# Side chains at the interface of a minibinder and a DUF3887 protein

The target was a DUF3887 domain-containing protein from Chryseobacterium.

Target sequence: MKKYLLILFSIFLLSCSYDKIYENRESDKQDAQKVINKFYFLVKEDNNKKEVFKLFSDRFFKEVGKERFEQILDKTDNDFGKVKDYELTDSWTQIIKGSNPISKYKLSYLVTRDSTQTKEYFRLQKENDSIKIISYRLDFDIIPKK

Starting binder sequence: PEELLEVAKEVVRYLEPGAEIIDEEYDEERGEFWFKLSDGAKVKAIVEYKDNIYDVNKFFWNPDLLSFYVRIPVYN

Computed backbone of the complex, before any changes:
Amino acid sequence: MKKYLLILFSIFLLSCSYDKIYENRESDKQDAQKVINKFYFLVKEDNNKKEVFKLFSDRFFKEVGKERFEQILDKTDNDFGKVKDYELTDSWTQIIKGSNPISKYKLSYLVTRDSTQTKEYFRLQKENDSIKIISYRLDFDIIPKK
Amino acid sequence: PEELLEVAKEVVRYLEPGAEIIDEEYDEERGEFWFKLSDGAKVKAIVEYKDNIYDVNKFFWNPDLLSFYVRIPVYN
């Protein structure tokens, strides 16, 4: 009876799984910022498209396509100029630890280009211990009517 | 309504310069324009007009991957 109680107690301790949720920790924000800092560093330079693509999840390119995304990046630079500066304007992070861990990041930037500014939004997720960009949104003004 | 379609088409053409619109459809219930492109992609656009500004959201079938929000001021 007592030895079965010790075994049950040990099994209970081993089967106790804690799903901990961490929101908006500064270190989690900084981890995502490192990826986006690299994104903006690479897009400032020509011939860095392969390195830019490594920051993105493979799933992103299965639906968007590398060629289409390259054309979009080139068009953005041609229409608005290359990135000169970028400033984080909002962030949200959620880290769930436990049996099915999930790391989610949302970062928003005000991006200064030649004569215009754009608002750029990133969603990132950890995949195989690496933080990958899974969503990119671009907000801008224009197109001139005629 | 017809003006909104033309604004949506202009934004799609702007964002997809390597493809042409080969079909279009309007979902009245959801207020969404659907476009089939020459490269086989299907995209959606939601257009709102308020305070002399057209707001256009263009996205793929999965809007969480790549999307655009375009503001087009109207000057009179």

All structures here were modelled, and every effect on binding was a prediction rather than a measurement.

## The binder's fifth strand and its neighbours

The first candidate made the replacement F68G in the starting design, which served as the initial reference. Binder F68, in the fifth strand, had rested against target I72 and L138. The predicted outcome was a loss of affinity, and the binder could no longer be placed reliably on the target. Glycine has no side chain and supports strands poorly, so it probably cost both hydrophobic contact and backbone rigidity.

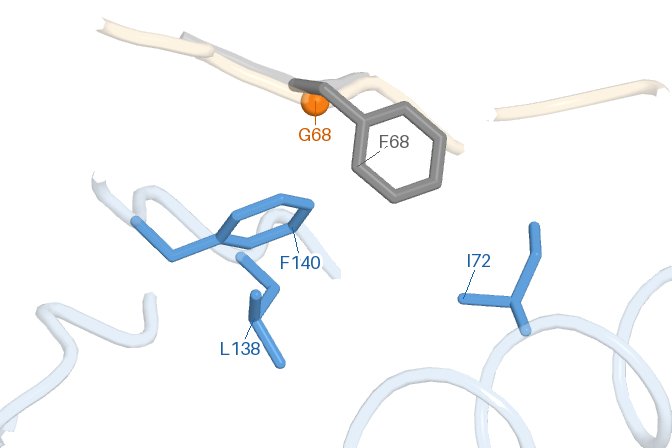
Binder F68G, with the old side chain in gray, the new residue in orange, and target I72, L138 and F140 in blue. Each close-up shows one of several predicted models, with close polar atoms joined by dashes; the text goes by what most predictions agree on, which may be fewer bonds.

Next came Y54W+L66F+I72Q. Binder L66 had nestled among target F60, V64, F69 and Y136, whereas binder I72 only grazed target I142 and binder Y54 had no consistent partner. Predicted affinity diminished versus the reference, and no dependable arrangement of the complex emerged. A rigid phenyl ring may have crowded the leucine's pocket, though the other replacements could also have contributed.

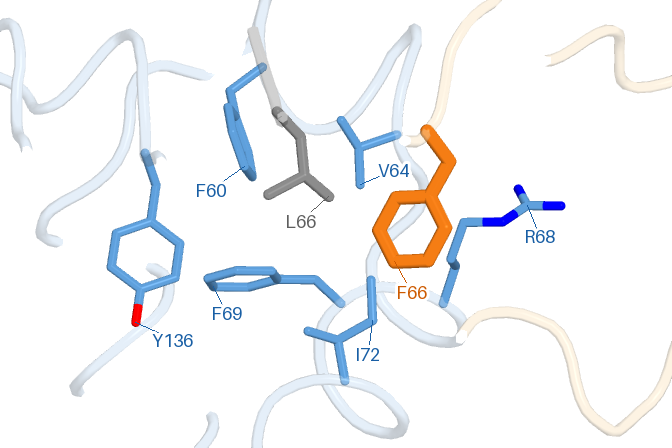
Binder L66F, laid onto the earlier design's pose, with target F60, V64, R68, F69, I72 and Y136.

F60W+L66V changed the same leucine along with binder F60, a fourth-strand residue that lay against target R68. Compared with the reference, the pair was predicted to reduce affinity. The binding geometry was uncertain. Valine may have been too short for the pocket, or tryptophan too bulky beside target R68.

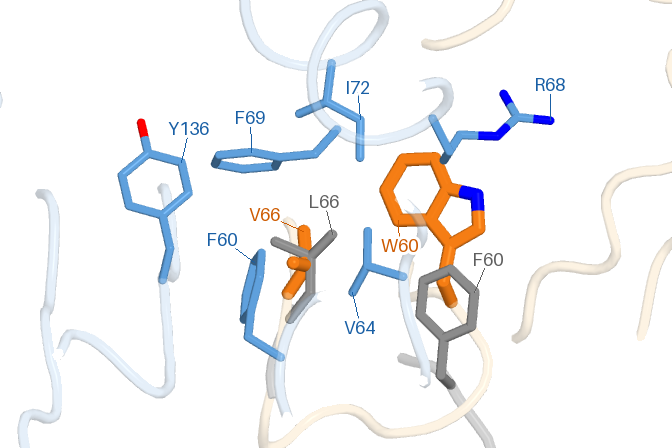
Binder L66V and F60W with target F60, V64, R68, F69, I72 and Y136.

Y69W+V70E+I72F lay farther along the fifth strand. Binder Y69 had paired its backbone with target L138 and F140 and touched D139, while binder V70 met target F140 and binder I72 brushed target I142. Swapping in this trio was expected to leave a weaker binder. The new contacts could not be established, but placing a charged glutamate against the ring of target F140 was a plausible liability.

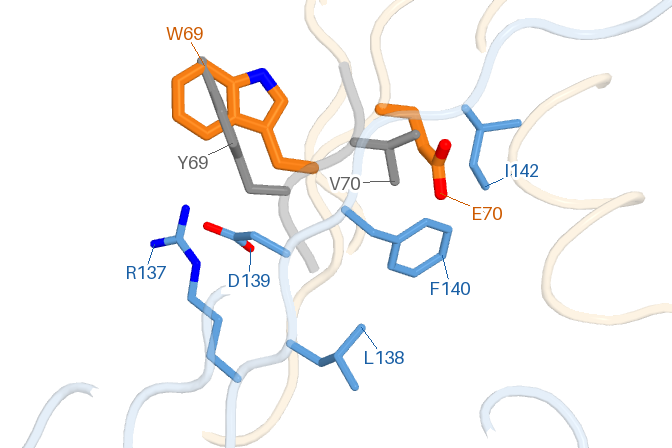
Binder Y69W and V70E with target R137, L138, D139, F140 and I142.

D64G+Y69R replaced that tyrosine together with binder D64, in the loop before the strand. D64 had formed a salt bridge with target R123 and a backbone hydrogen bond to target S135. The predicted outcome was a gain of affinity, and this candidate became the reference.

Binder G64 gave up the salt bridge and made a backbone hydrogen bond to target E63. Binder R69 kept the strand pairing and lay against both target D139 and the like-charged R137. Elsewhere, binder N57 gained a hydrogen bond to target R137, and binder L65 gained contact with target R59 and a backbone hydrogen bond to S135. Glycine may have let the loop settle differently, and arginine may have suited the acidic D139, but neither replacement was tested alone.

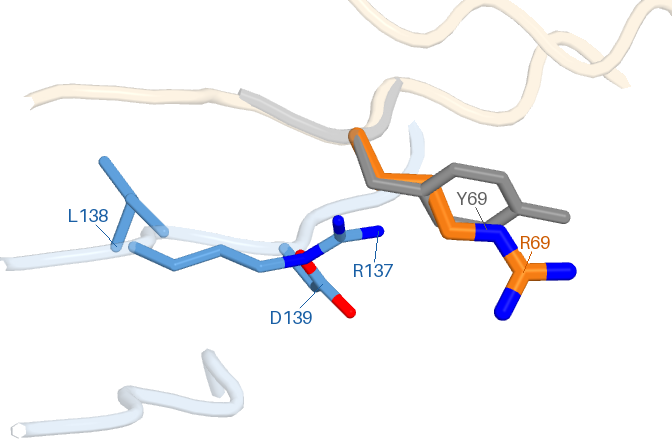
Binder Y69R with target R137, L138 and D139.

## The ends of the strand and the adjoining loop

L65H+L66V+R71N altered both ends of the paired segment. Binder L65 had touched target R59 and F60, with backbone hydrogen bonds to E63, S135 and Y136. Binder L66 occupied its hydrophobic pocket, and binder R71 paired with target F140 while forming a salt bridge with D141. Predicted affinity fell sharply versus the reference, and the model gave no trustworthy placement. Less nonpolar surface at one end and a lost charge at the other may have compounded each other.

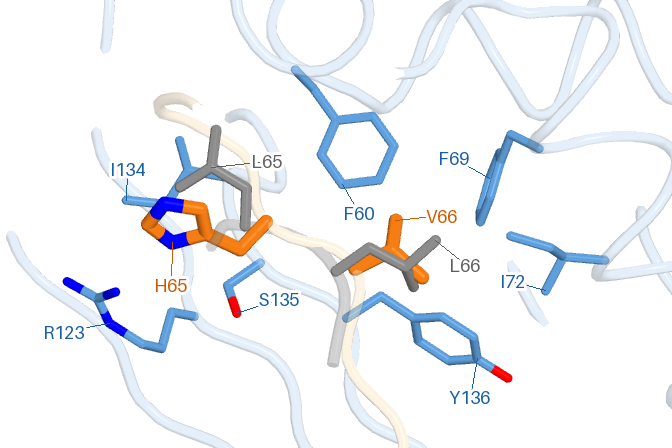
Binder L65H and L66V with target F60, F69, I72, R123, I134, S135 and Y136.

The next candidate carried F60H+N62H+V70W. Binder F60 had leaned on target E63 and R68, binder N62 in the loop had skimmed target E63, and binder V70 had met target F140 and I142. Relative to the reference, the combination was predicted to reduce affinity. With no reliable complex to inspect, the cause stayed open. Tryptophan may have been too large for the valine's site, or histidine too polar a substitute for phenylalanine.

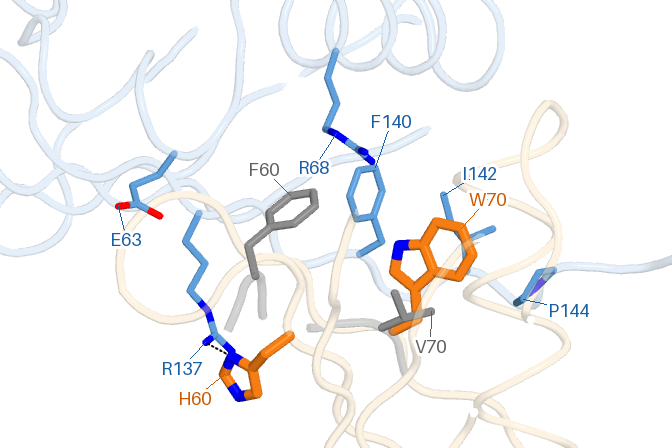
Binder V70W and F60H with target E63, R68, R137, F140, I142 and P144.

L66K changed only the binder leucine surrounded by target F60, V64, F69 and Y136. Swapping in lysine was expected to leave a far weaker binder, and its position on the target became uncertain. Burying a charge among nonpolar groups is costly, which likely explained the drop. Together with the phenylalanine and valine candidates, this suggested a pocket that wanted a hydrophobic residue, perhaps one of leucine's particular shape.

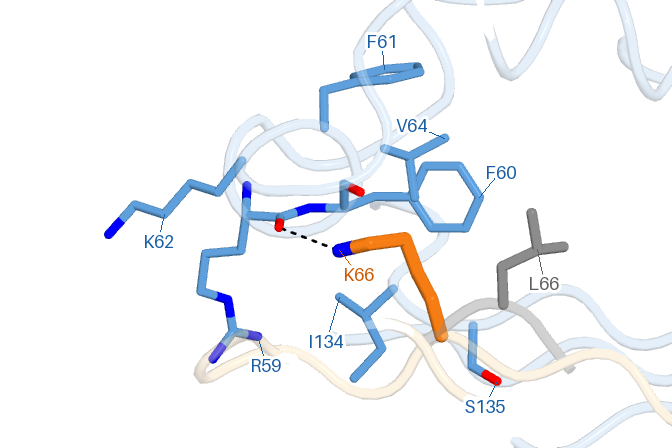
Binder L66K with target R59, F60, F61, K62, V64, I134 and S135.

P63N replaced a proline in the binder's loop that had rested on target E63. The predicted outcome was a gain of affinity, so P63N joined D64G+Y69R in the reference. The asparagine touched the same glutamate, and binder P17 lost contact with target K75, so the contacts did not explain the gain. Removing proline's backbone constraint may have eased the entry into the strand.

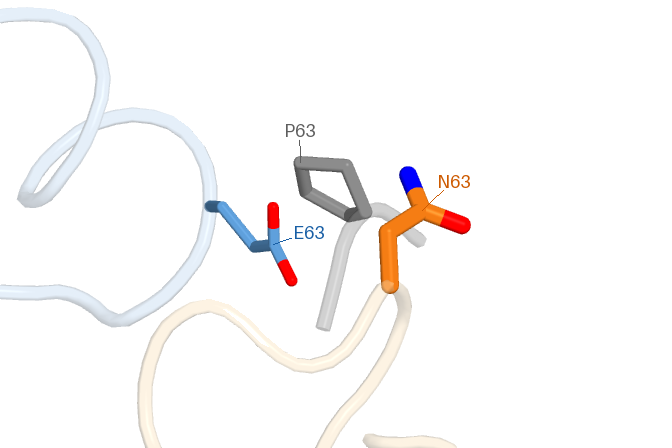
Binder P63N beside target E63.

## The two faces of the paired strands

R69E reversed a charge on the binder. R69 had sat near target R137, touched and hydrogen-bonded to D139, and paired with L138 and F140. Predicted affinity diminished versus the reference. Binder E69 kept the pairing and formed a salt bridge with target R137, but it also lay close to the like-charged D139. Binder L65 lost its contact with target R59 and its backbone hydrogen bond to E63. These costs apparently outweighed the salt bridge, a reminder to weigh a charge against all of its neighbours.

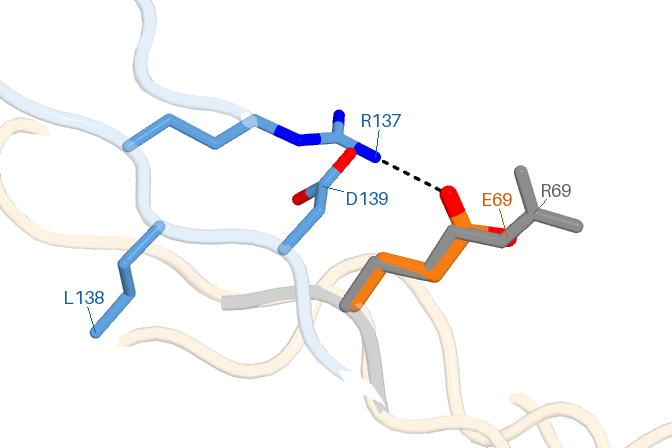
Binder R69E with target R137, L138 and D139.

S67A+R71N replaced residues that had engaged the target through their backbones: binder S67 with target Y136 and L138, and binder R71 with target F140 and I142. Compared with the reference, the pair was predicted to reduce affinity greatly.

Both positions kept their pairing. Binder A67 touched target R137, binder N71 hydrogen-bonded to target D141, and binder G64 gained a backbone hydrogen bond to target S135, although binder L65 lost its own to target E63. These contacts hardly accounted for so large a drop. Removing a positive charge near target D139 and D141 was one possible cause.

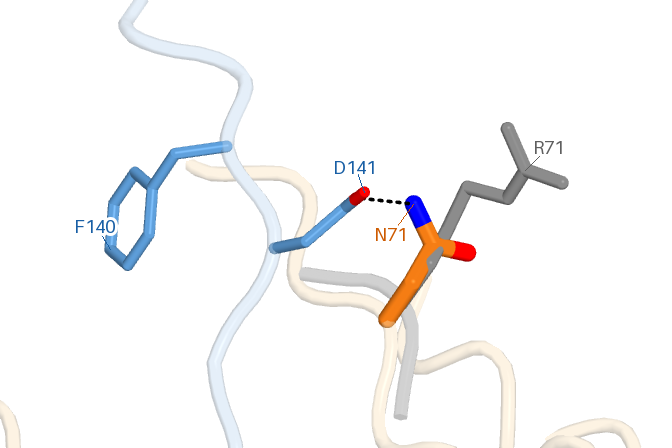
Binder R71N with target F140 and D141.

F68M+R69E combined the charge reversal beside target R137 and D139 with a replacement of the binder ring that lay on target I72 and L138. Swapping in both was expected to leave a much weaker binder.

In the model, the strand had slipped by two residues. Binder E69 now paired with target Y136 and L138 and formed a salt bridge with R137, while binder M68 reached target F60, V64, F69, I72 and Y136, largely the former pocket of binder L66. Binder L65 again lost its contact with target R59 and its bond to E63. Since R69E alone had cost less, the methionine probably added to the damage, perhaps because phenylalanine had helped hold the strands in register.

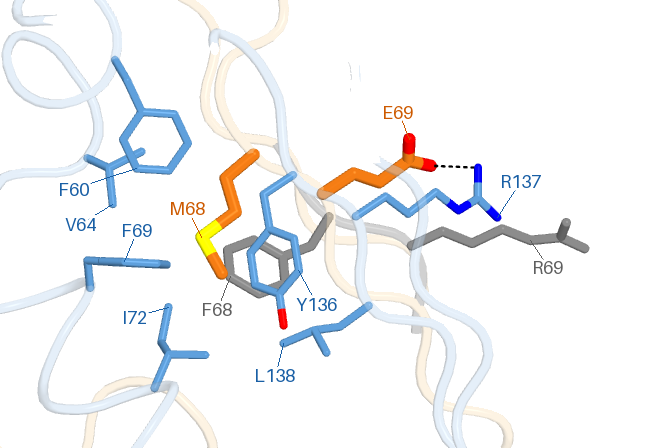
Binder R69E and F68M, with the old binder laid onto the new pose, beside target F60, V64, F69, I72, Y136, R137 and L138.

## The fourth strand and the target's helices

F59Y added a hydroxyl to a residue in the binder's fourth strand that had made no lasting contact with the target. The predicted outcome was a gain of affinity, and the replacement was carried into the reference. Y59 only just reached target R137. Meanwhile, binder F60 gained contact with target E63 and V64, binder P17 returned to target K75, and binder Y14 lost target I142. The benefit may therefore have been indirect, arising from a small adjustment in how the binder sat.

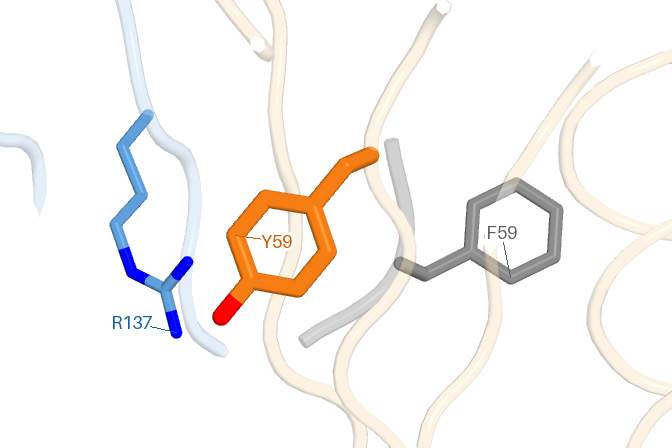
Binder F59Y beside target R137.

G18P+F60I+R69V spanned a loop and two strands. Binder G18 had grazed target Q71, binder F60 had covered target E63, V64 and R68, and binder R69 had lain against target D139 while pairing with L138 and F140. Predicted affinity dropped steeply versus the reference.

Binder P18 still grazed target Q71, but binder I60 reached only target R68. Binder V69 kept the pairing and still touched target D139, without the hydrogen bond to it. Binder L66 gained contact with target Y136, yet hydrogen bonds vanished from binder N57 and S67 to target R137 and from binder L65 to target E63. Thinner packing and a disrupted polar network probably both mattered, though no single replacement could be blamed.

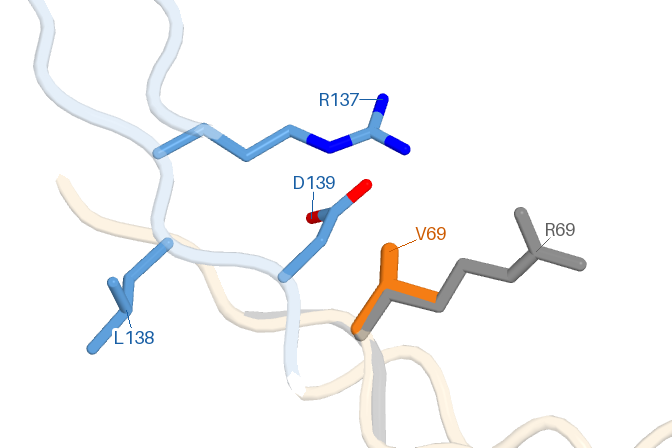
Binder R69V with target R137, L138 and D139.

F68Y added a hydroxyl to the binder ring that bridged target I72, in a helix, and L138, in a strand. Compared with the reference, it was predicted to reduce affinity severely. Y68 left target I72 and lay against L138 and F140, and binder F60 lost target E63, V64 and R68. Contacts gained by binder Y14, W61 and N62, with target I142, R68 and E63 respectively, did not compensate. The hydroxyl probably fitted poorly in this nonpolar site and shifted the binder against the helices.

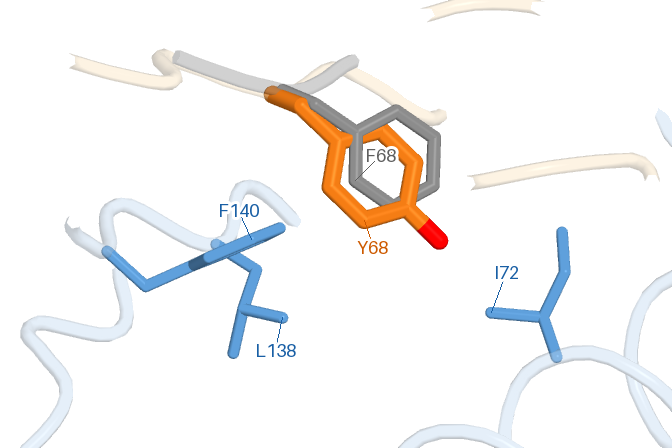
Binder F68Y with target I72, L138 and F140.

K58V+W61G+N62P altered the binder's fourth strand and the loop after it. W61 had rested on target E63, while K58 and N62 had no steady partners on the target. Swapping in the trio was expected to leave a stronger binder, and it became the reference.

Binder V58 remained without a steady partner, binder G61 only brushed target E63, and binder P62 now pressed against that glutamate. Binder N63 gained a backbone hydrogen bond to it, and binder E16 packed against target R68. Binder F60 lost target E63 and V64, and binder P17 lost target K75. Glycine and proline may have shaped a turn that suited target E63, and valine may have steadied its strand, but their effects were not separated.

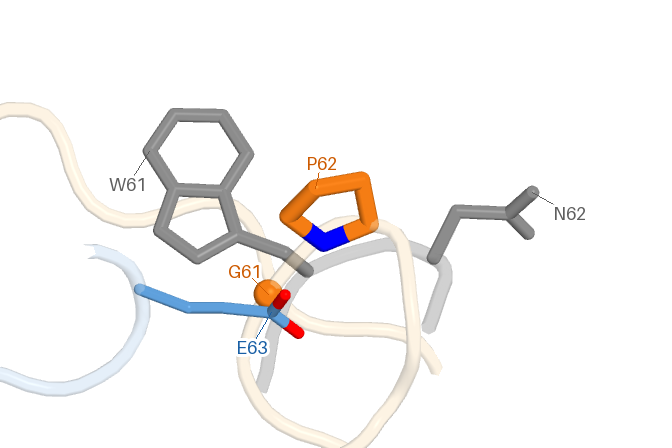
Binder W61G and N62P beside target E63.

## The interface as a whole

The best design of the series carried K58V+F59Y+W61G+N62P+P63N+D64G+Y69R. It was predicted to bind far better than the start, and its interface was modelled with confidence.

Final binder sequence: PEELLEVAKEVVRYLEPGAEIIDEEYDEERGEFWFKLSDGAKVKAIVEYKDNIYDVNVYFGPNGLLSFRVRIPVYN

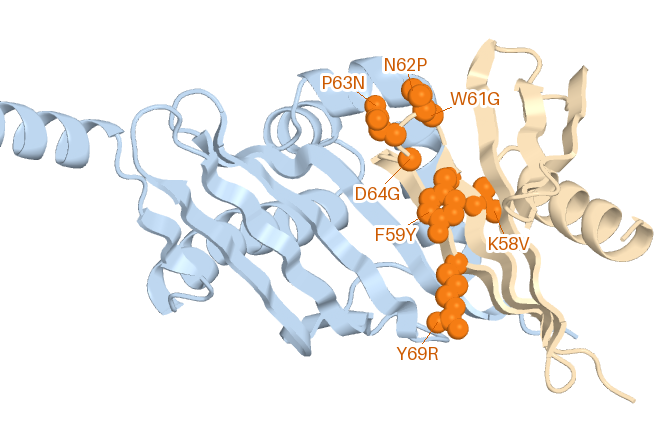
The whole final complex, with the target in pale blue, the binder in pale orange and the side chains that differ from the start as orange spheres.

The predictions favored a binder strand, residues 65 to 71, paired backbone to backbone with target Y136 through I142. Its nonpolar residues did best as leucines at 65 and 66 near target F60, phenylalanine at 68 against target I72 and L138, and valine at 70 against target F140 and I142. Arginines were favored at binder 69 and 71, beside target D139 and D141. The evidence for positions 65, 70 and 71 came only from combined replacements.

Around that strand, the predictions favored tyrosine at binder 59 and a loop of glycine, proline and asparagine hydrogen-bonded to target E63. The best design also kept binder F60, E16 and D39 at target R68, binder N57 at target R137, and binder Y14 and L15 at target F140.

The predictions argued against lysine at binder 66, glycine or tyrosine at 68, and glutamate at 69, even when it formed a salt bridge. More tentatively, they disfavored resizing binder L66, putting charge or bulk at 70, and giving up binder F60 or R71.